# Reading a Minibinder Interface, One Substitution at a Time

Our target is the Apea-like HEPN domain-containing protein from Gammaproteobacteria.

Target sequence: MGKINVFLATYSDDQIYLEMIERLVNEHPVEGCVPESIKYSSFSRMWIVMSVGSIETMITEWTKDQPMLFDLRHYADNNSNEEKIQSLINSFKLRGILIEEEYFKDYLAIKYIRNAYVHGGWNKKQKDYVQQRGFRTNFMMFEKSNFDRFRKVHYHIQKYLGLFKLQNDHLSRANSDLLHSRSQIFEMG

Starting binder sequence: MDFMIIDQDYDLDDPAQTALAIAALEEKASVLKEQYANTSSPQEKARLQREIDETEATIRALR

Backbone model:
């Protein structure tokens, strides 16, 4: 019969901010003698904070407003980022959603990069993990090749979260239809 | 509306995947209709209406 691709991208305020930062990186020259690498590095740091923040906020809101998903509940209950990421991977596997785990492992590295920036330094174990994933941990960590990698990871994580939500909403809708039909039958009884 | 990306291939030979494709198309149609309601541009409304019609026709063909 064949294959069909379904594509939809909706935007929140956070995604609009990410796109605006990307535009500034690519389109707005910094006046004066500021080196291009410093301009790029500055905007990339801003992008990473917003990227990680948008993903974590989405998951937190889901677990707060819809605590019925035991898999996402494990994400919220775990104490370390390592446990959270592994719980998320496990949740997708339990749902039979085909994922590339490497993007989740890279997302963990990106969370550690954000932490190093926010806290003004590296935790030793976190730095080791980031290096094992092949990210740079010095001044060059925000060069273009790393930035393109950050964007790719963000896209895939968001895609997998969207698939998870869609599958959950589909199951909830189907159950509601079945309960409604059975209620109408019993009213006749 | 929360941020969402759907970018998925579905194998229509698998009834379970066909059901998921229909669910994804229904969500797409719902978002397009919301965008249609929120724009005042006649050109954008015409574009959105075409996308809505195509999406709903695909849903009917899969059912």
């Amino acid at each position: 019969m064949g294959k069909i691709n379904v594509f939809l991208a909706t935007y929140s305020d956070d995604q609009i901010y990410l796109e605006m930062i990307e535009r500034l990186v690519n389109e707005h020259p910094v006046e004066g003698c500021v080196p291009e690498s410093i301009k790029y590095s500055s905007f990339s740091r801003m992008w990473i904070v917003m990227s990680v923040g948008s993903i974590e906020t989405m998951i937190t809101e889901w677990t707060k407003d819809q605590p019925m998903l035991f898999d996402l509940r494990h994400y919220a209950d775990n104490n370390s980022n390592e446990e959270k990421i592994q719980s998320l991977i496990n949740s997708f596997k339990l749902r039979g959603i085909l994922i590339e785990e490497e993007y989740f492992k890279d997302y963990l590295a990106i969370k550690y990069i954000r932490n190093a920036y926010v806290h003004g330094g590296w935790n030793k174990k976190q730095k080791d993990y980031v290096q094992q994933r092949g990210f740079r941990t010095n001044f060059m960590m925000f060069e273009k090749s790393n930035f393109d990698r950050f964007r790719k990871v963000h896209y895939h994580i968001q895609k997998y979260l969207g698939l998870f939500k869609l599958q959950n909403d589909h199951l909830s809708r189907a159950n509601s239809d079945l309960l409604h039909s059975r209620s109408q039958i019993f009213e006749m009884g | 509306m929360d941020f969402m990306i759907i970018d998925q291939d579905y194998d229509l030979d698998d009834p379970a995947q066909t059901a998921l494709a229909i669910a994804a198309l229904e969500e797409k149609a719902s978002v397009l209709k919301e965008q249609y309601a929120n724009t005042s541009s006649p050109q954008e409304k015409a574009r959105l209406q075409r996308e809505i019609d195509e999406t709903e026709a695909t849903i009917r063909a899969l059912r």

Every structure and every binding effect I describe here is computed, not measured, so whether any of these designs really binds is unknown.

## 1. I5N

We begin on the binder's first strand. I5 lies against the target's Y155, Q158 and K159, and the substitution swaps this greasy side chain for a polar amide.

With I5N, the overall complex is predicted to be much more loosely bound. The model no longer settles on a trustworthy placement for the binder, so there are no new contacts to read. My inference is that N5 gives up the greasy surface that I5 offers to Y155 and its neighbors. The baseline stays as it is.

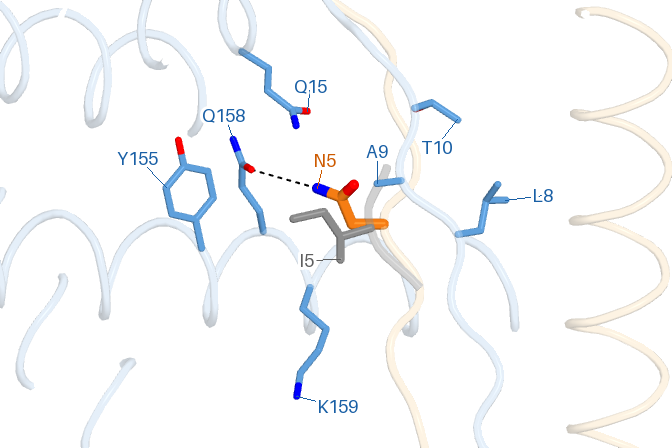
Close-up of I5N with target residues Y155, Q158 and K159 among those drawn; the old side chain is gray, the new one orange and the target's residues blue. Each close-up shows one of several predicted models, with close polar atoms joined by dashes; the text counts only contacts that most of the models share.

## 2. D11E and A24S

Two substitutions arrive together. D11, at the end of the strand, makes only slight contact with the target's G2 and K3; D11E keeps its negative charge and lengthens the side chain. A24, on the first helix, sits against the target's V6; A24S adds a hydroxyl there.

The binder with D11E and A24S should, by prediction, bind the target far less avidly than the baseline. Again the pose is unreliable. A polar serine facing greasy V6 may be part of the trouble, but with both changes made at once, neither can be blamed. We keep the baseline.

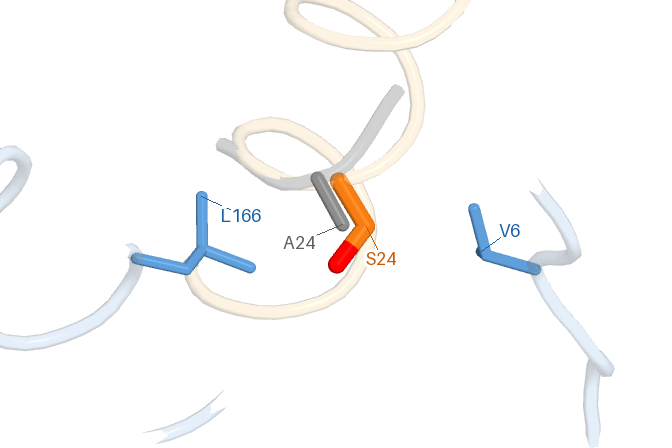
Close-up of A24S, laid onto the earlier design's pose, with target residues V6 and L166.

## 3. D9K and L12Y

D9, on the strand, hydrogen-bonds to the target's N5. L12, in the loop that follows, packs against G2 and I4 and shares a backbone-to-backbone hydrogen bond with G2. This step turns the acid into a base and the leucine into a large aromatic.

If D9K and L12Y are made, the binder is predicted to bind the target much worse. The modelled placement is lost, so we can't see what K9 or Y12 would touch. D9K reverses a charge, which is the more drastic change on paper, but the pair doesn't tell us which substitution matters. The baseline is unchanged.

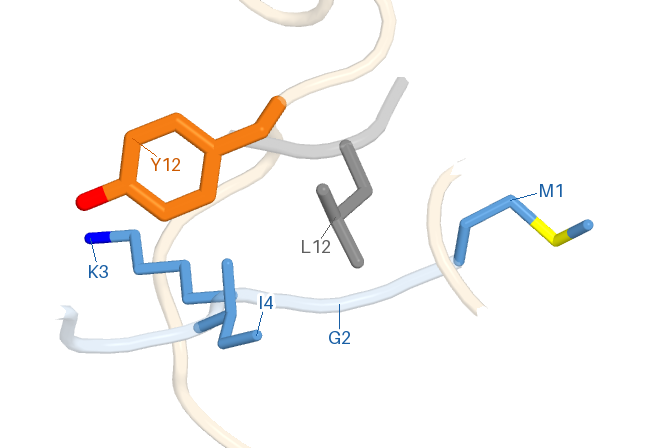
Close-up of L12Y, laid onto the earlier design's pose, with target residues M1, G2, K3 and I4.

## 4. D7P and L12F

D7 is busy: it hydrogen-bonds to the target's N5 and Y155 and also packs on F7 and K159. Here it becomes proline. L12, with its contacts to G2 and I4, becomes phenylalanine in the same step.

With D7P and L12F, the overall complex seems, in the predictions, much more loosely bound. No dependable pose comes back. Proline has no polar side chain with which to replace D7's hydrogen bonds, and that is a likely contributor, though L12F may share the blame. The baseline carries on.

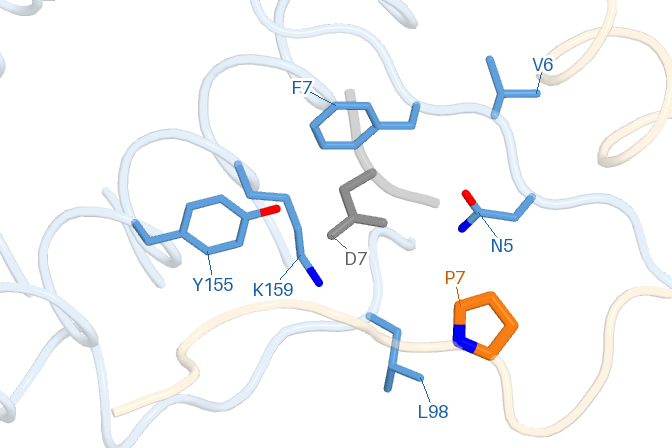
Close-up of D7P, laid onto the earlier design's pose, with target residues N5, F7, Y155 and K159 among those drawn.

## 5. D9H

Now D9 is changed alone. It still has its hydrogen bond to the target's N5, and the substitution offers histidine, a ring that can also hydrogen-bond but lacks the acid's full negative charge.

The binder with D9H should bind the target less avidly than the baseline, according to the model. The drop is plain rather than large, yet the pose is still not one to trust. The inference is that polarity alone doesn't replace the acid. D9 stays.

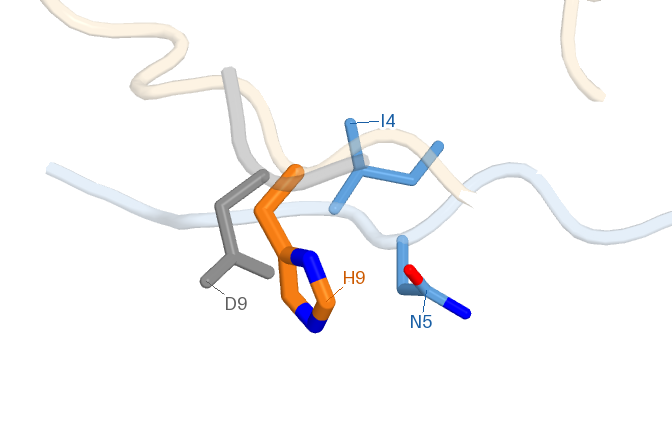
Close-up of D9H with target residues I4 and N5.

## 6. I6Y and L12M

I6 is a strand residue that packs on the target's V6 and L8, while its backbone pairs with that of L8. The step puts a tyrosine there. Alongside it, L12 becomes methionine, another greasy side chain but a more flexible one.

If I6Y and L12M are made, the binder is expected to bind the target much worse. The predicted arrangement falls apart once more. Tyrosine is bulkier and more polar than isoleucine, which may suit the space beside V6 and L8 poorly; L12M remains a possible culprit too. We return to the baseline.

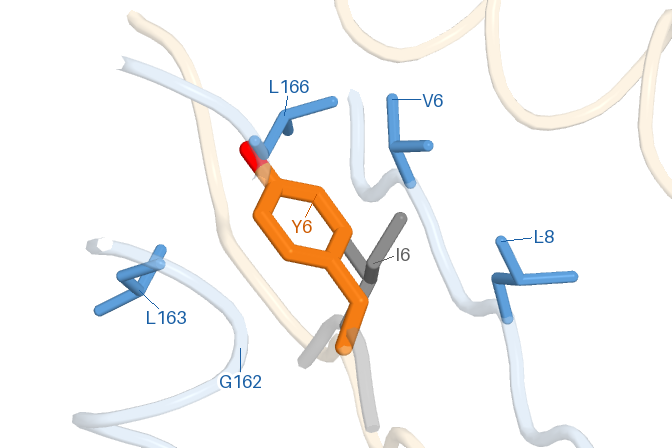
Close-up of I6Y with target residues V6, L8, G162, L163 and L166.

## 7. D2N and E27D

D2, in the binder's opening loop, gives a backbone hydrogen bond to the target's T10, and its negative charge lies close to that of E61. D2N removes the charge. E27, on the helix, packs on L166; E27D keeps the charge but shortens the side chain.

With D2N and E27D, the overall complex is modelled as much more loosely bound. The binder's position is again uncertain. Removing a like charge beside E61 might have been expected to help, so the contacts don't explain this result, and the two substitutions can't be separated. Neither is carried forward.

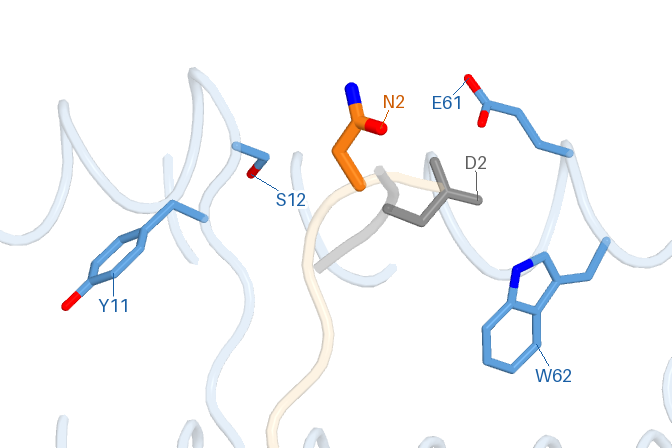
Close-up of D2N with target residues Y11, S12, E61 and W62.

## 8. I5L

We come back to position 5, where I5 rests on Y155, Q158 and K159. This time the replacement is leucine: just as greasy, the same number of atoms, but branched differently.

The binder with I5L should bind the target more avidly than the baseline, the model predicts. L5 keeps all three contacts and adds one to A9, while V31 on the helix lets go of T10. The likely reason is that leucine's shape reaches a little more of the target without giving up its greasy character. I5L joins the baseline.

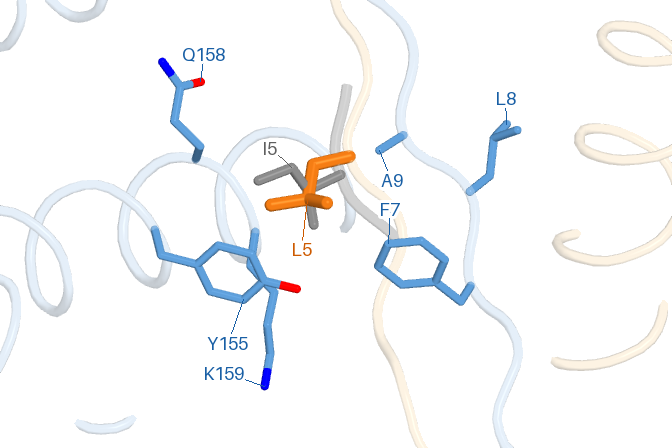
Close-up of I5L with target residues A9, Y155, Q158 and K159 among those drawn.

## 9. M1Q and F3Y

Two loop residues change at the binder's start. M1 packs on the target's T10. F3 packs on T10, Q15, M58 and Q158. M1Q trades a greasy side chain for a polar one, and F3Y adds a hydroxyl to the ring.

If M1Q and F3Y are made, the binder is predicted to bind the target better. Q1 now only grazes Y11 and S12. Y3 holds on to T10, Q15 and Q158 but gives up M58. Tyrosine's hydroxyl may sit more comfortably among those polar neighbors, though the pair shares the credit. Both enter the baseline.

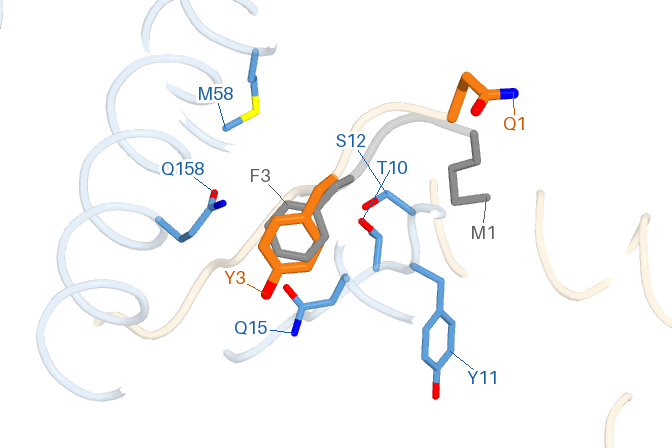
Close-up of M1Q and F3Y with target residues T10, Y11, S12, Q15, M58 and Q158.

## 10. Q8K and K28R

Q8, on the strand, uses its backbone to hydrogen-bond with N5 and V6, and its side chain packs on L163. K28, on the helix, reaches the backbone of F7 with a side-chain hydrogen bond and packs on L8. Q8K adds a positive charge; K28R preserves one.

With Q8K and K28R, the overall complex seems more tightly bound, as far as the model can tell. K8 repeats Q8's contacts, and R28 keeps the bond to F7's backbone but drops L8. Elsewhere, I6 now also packs on G162, L163 and L166, while L5 loses A9, D7 loses its packing on Y155, and Y10 loses I4. The wider greasy contact around I6 may be what helps, but neither substitution can claim it alone. Both are kept.

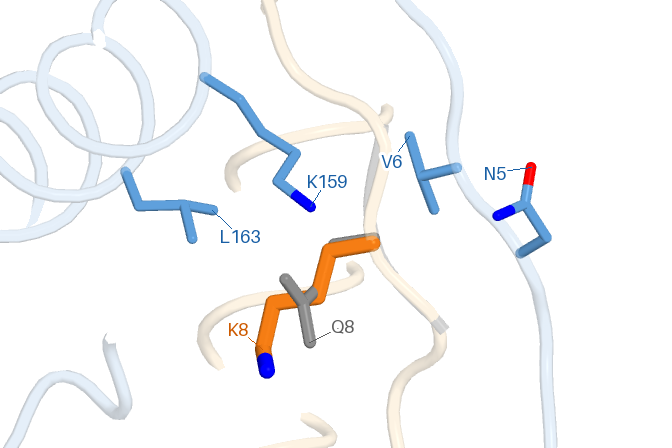
Close-up of Q8K with target residues N5, V6, K159 and L163.

## 11. L12N

L12 now changes by itself. It still packs on G2 and I4 and pairs with G2 through the backbone. Asparagine is smaller and polar.

The binder with L12N should bind the target far less avidly than the baseline, on the model's account. No reliable placement survives. Losing the greasy side chain beside I4 is the probable cause, and here no second substitution clouds the picture. L12 remains.

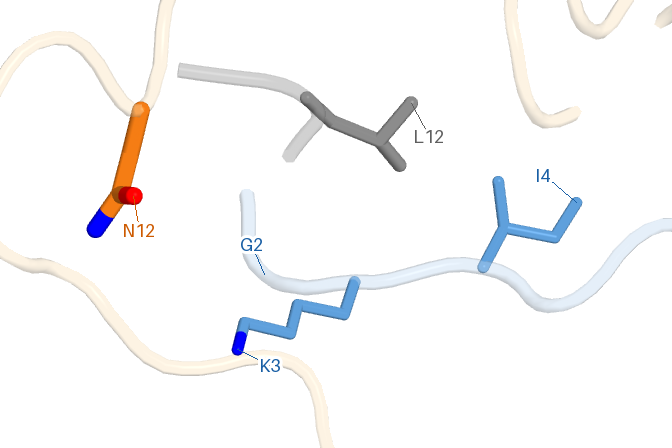
Close-up of L12N, laid onto the earlier design's pose, with target residues G2, K3 and I4.

## 12. Y3W

Y3, recently installed in the loop, packs on T10, Q15 and Q158. The substitution is a larger aromatic, tryptophan.

If Y3W is made, the binder is predicted to bind the target worse. Yet the contacts look richer: W3 touches A9, T10, S12, Q15, M58 and Q158, hydrogen-bonds to Q158, and V31 regains T10. So the contacts don't explain the decline; perhaps the extra bulk carries a cost they don't show. Y3 stays in the baseline.

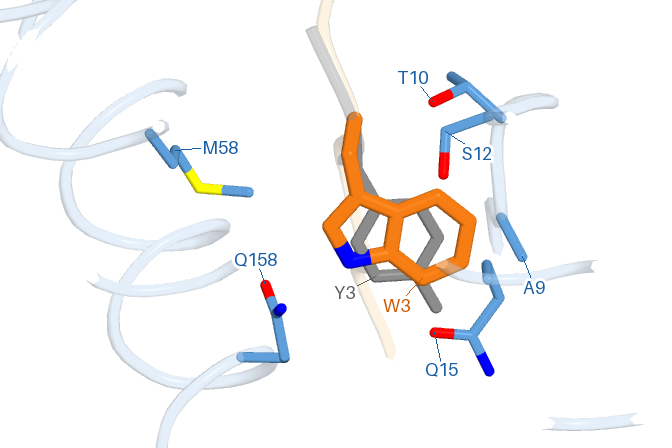
Close-up of Y3W with target residues A9, T10, S12, Q15, M58 and Q158.

## 13. L5I and A19M

Position 5 gets its isoleucine back. L5 currently packs on F7, Y155, Q158 and K159. In the same step A19, a helix residue just brushing H170, becomes the longer methionine.

With L5I and A19M, the overall complex is predicted to be much more loosely bound. I5 loses F7, and M19 finds no steady partner on the target. Y3 gains a hydrogen bond to Q15 and V31 regains T10, but I6 loses V6, G162 and L163. That shrinking greasy contact is a reasonable explanation, though we can't divide it between the two substitutions. The baseline holds.

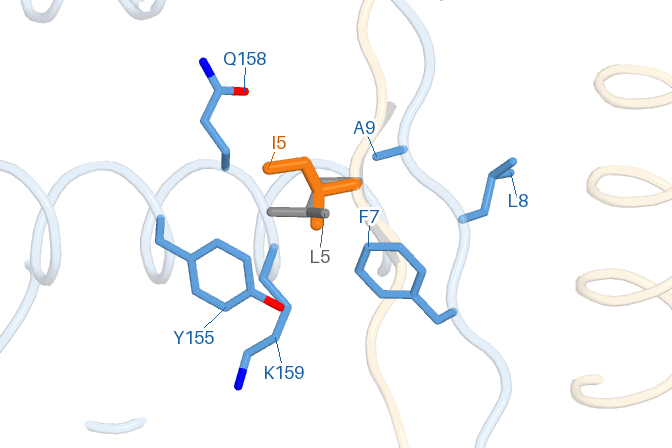
Close-up of L5I with target residues F7, Y155, Q158 and K159 among those drawn.

## 14. D9S

D9 is tested alone again, still hydrogen-bonded to N5. Serine is polar but shorter, and uncharged.

The binder with D9S should bind the target far less avidly than the baseline, if the prediction holds. The model can't place it with confidence. As with histidine, a side chain able to hydrogen-bond seems not to be enough without the acid. D9 is retained.

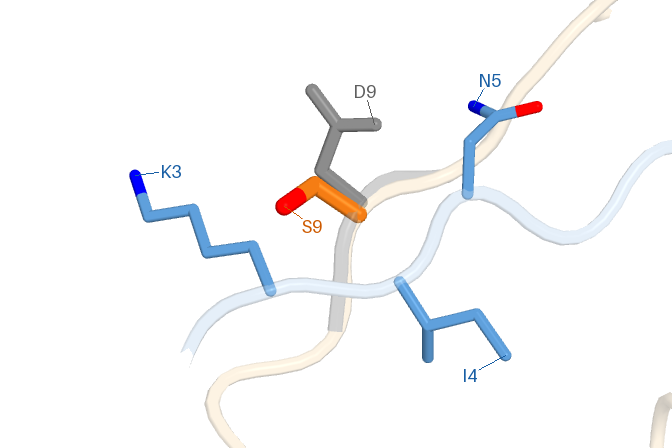
Close-up of D9S, laid onto the earlier design's pose, with target residues K3, I4 and N5.

## 15. D9N and D11A

D9N is the closest mimic yet: nearly the same size as the acid, still polar, but neutral. It comes with D11A, which trims away the side chain that lightly touches G2 and K3.

If D9N and D11A are made, the binder is expected to bind the target much worse. Once more no firm pose emerges. The loss of negative charge is common to both substitutions and may be the cause, but their shares can't be told apart. Neither is adopted.

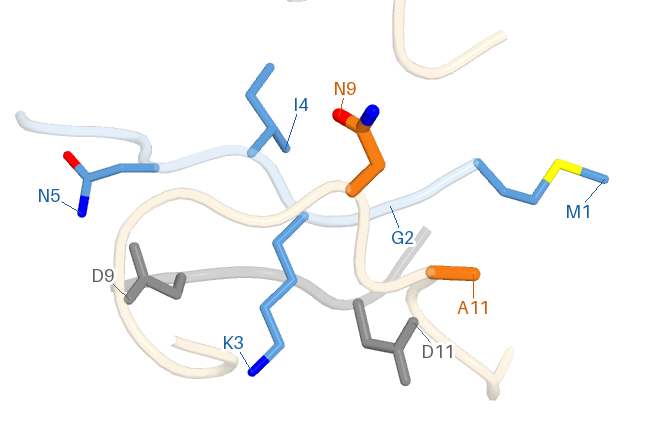
Close-up of D9N and D11A, laid onto the earlier design's pose, with target residues M1, G2, K3, I4 and N5.

## The design we end with

The overall best is the baseline set at step 10, carrying M1Q, F3Y, I5L, Q8K and K28R. It is predicted to bind far better than the starting design.

Final binder sequence: QDYMLIDKDYDLDDPAQTALAIAALEERASVLKEQYANTSSPQEKARLQREIDETEATIRALR

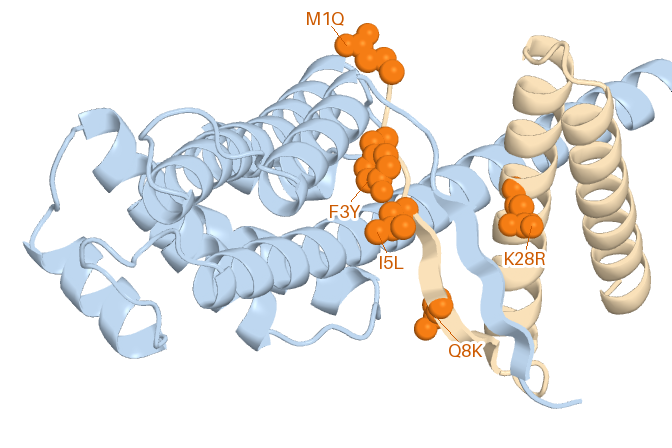
The whole final complex, with the target in pale blue, the binder in pale orange, and the side chains that differ from the start shown as orange spheres.

## What this target wants from a binder

The predictions favor a binder strand, with the residues just beside it, whose backbone pairs with the target's own strand while its side chains do distinct jobs.

Position 5 wants a greasy side chain, and leucine looks better than isoleucine: in the predictions, I5L helps alone and asparagine fails alone. Position 6 is best left as isoleucine, facing V6, L8, L163 and L166, although its one replacement, tyrosine, came with a partner. Position 12 favors leucine against G2 and I4. Asparagine is predicted to fail there by itself, while the tyrosine, phenylalanine and methionine variants were all tested in company.

Position 9 calls for aspartate beside N5. Histidine and serine each fall short alone in the model, and lysine and asparagine do so in pairs. Aspartate at 7 also looks worth keeping for N5 and Y155, with less certainty, since only proline was tried, and not alone.

At position 3, a mid-sized aromatic seems right. Tyrosine came in with M1Q, so its own benefit is unproven, but tryptophan is predicted to be worse despite touching more. On the helix, a positive charge at 28 keeps its hold on F7's backbone, and small A24 fits against V6, though its serine variant was tried only in a pair.

What the predictions say to avoid, then, is polarity in the greasy positions, loss of the acid at 9, and the assumption that a design with more contacts will also be predicted to bind more tightly.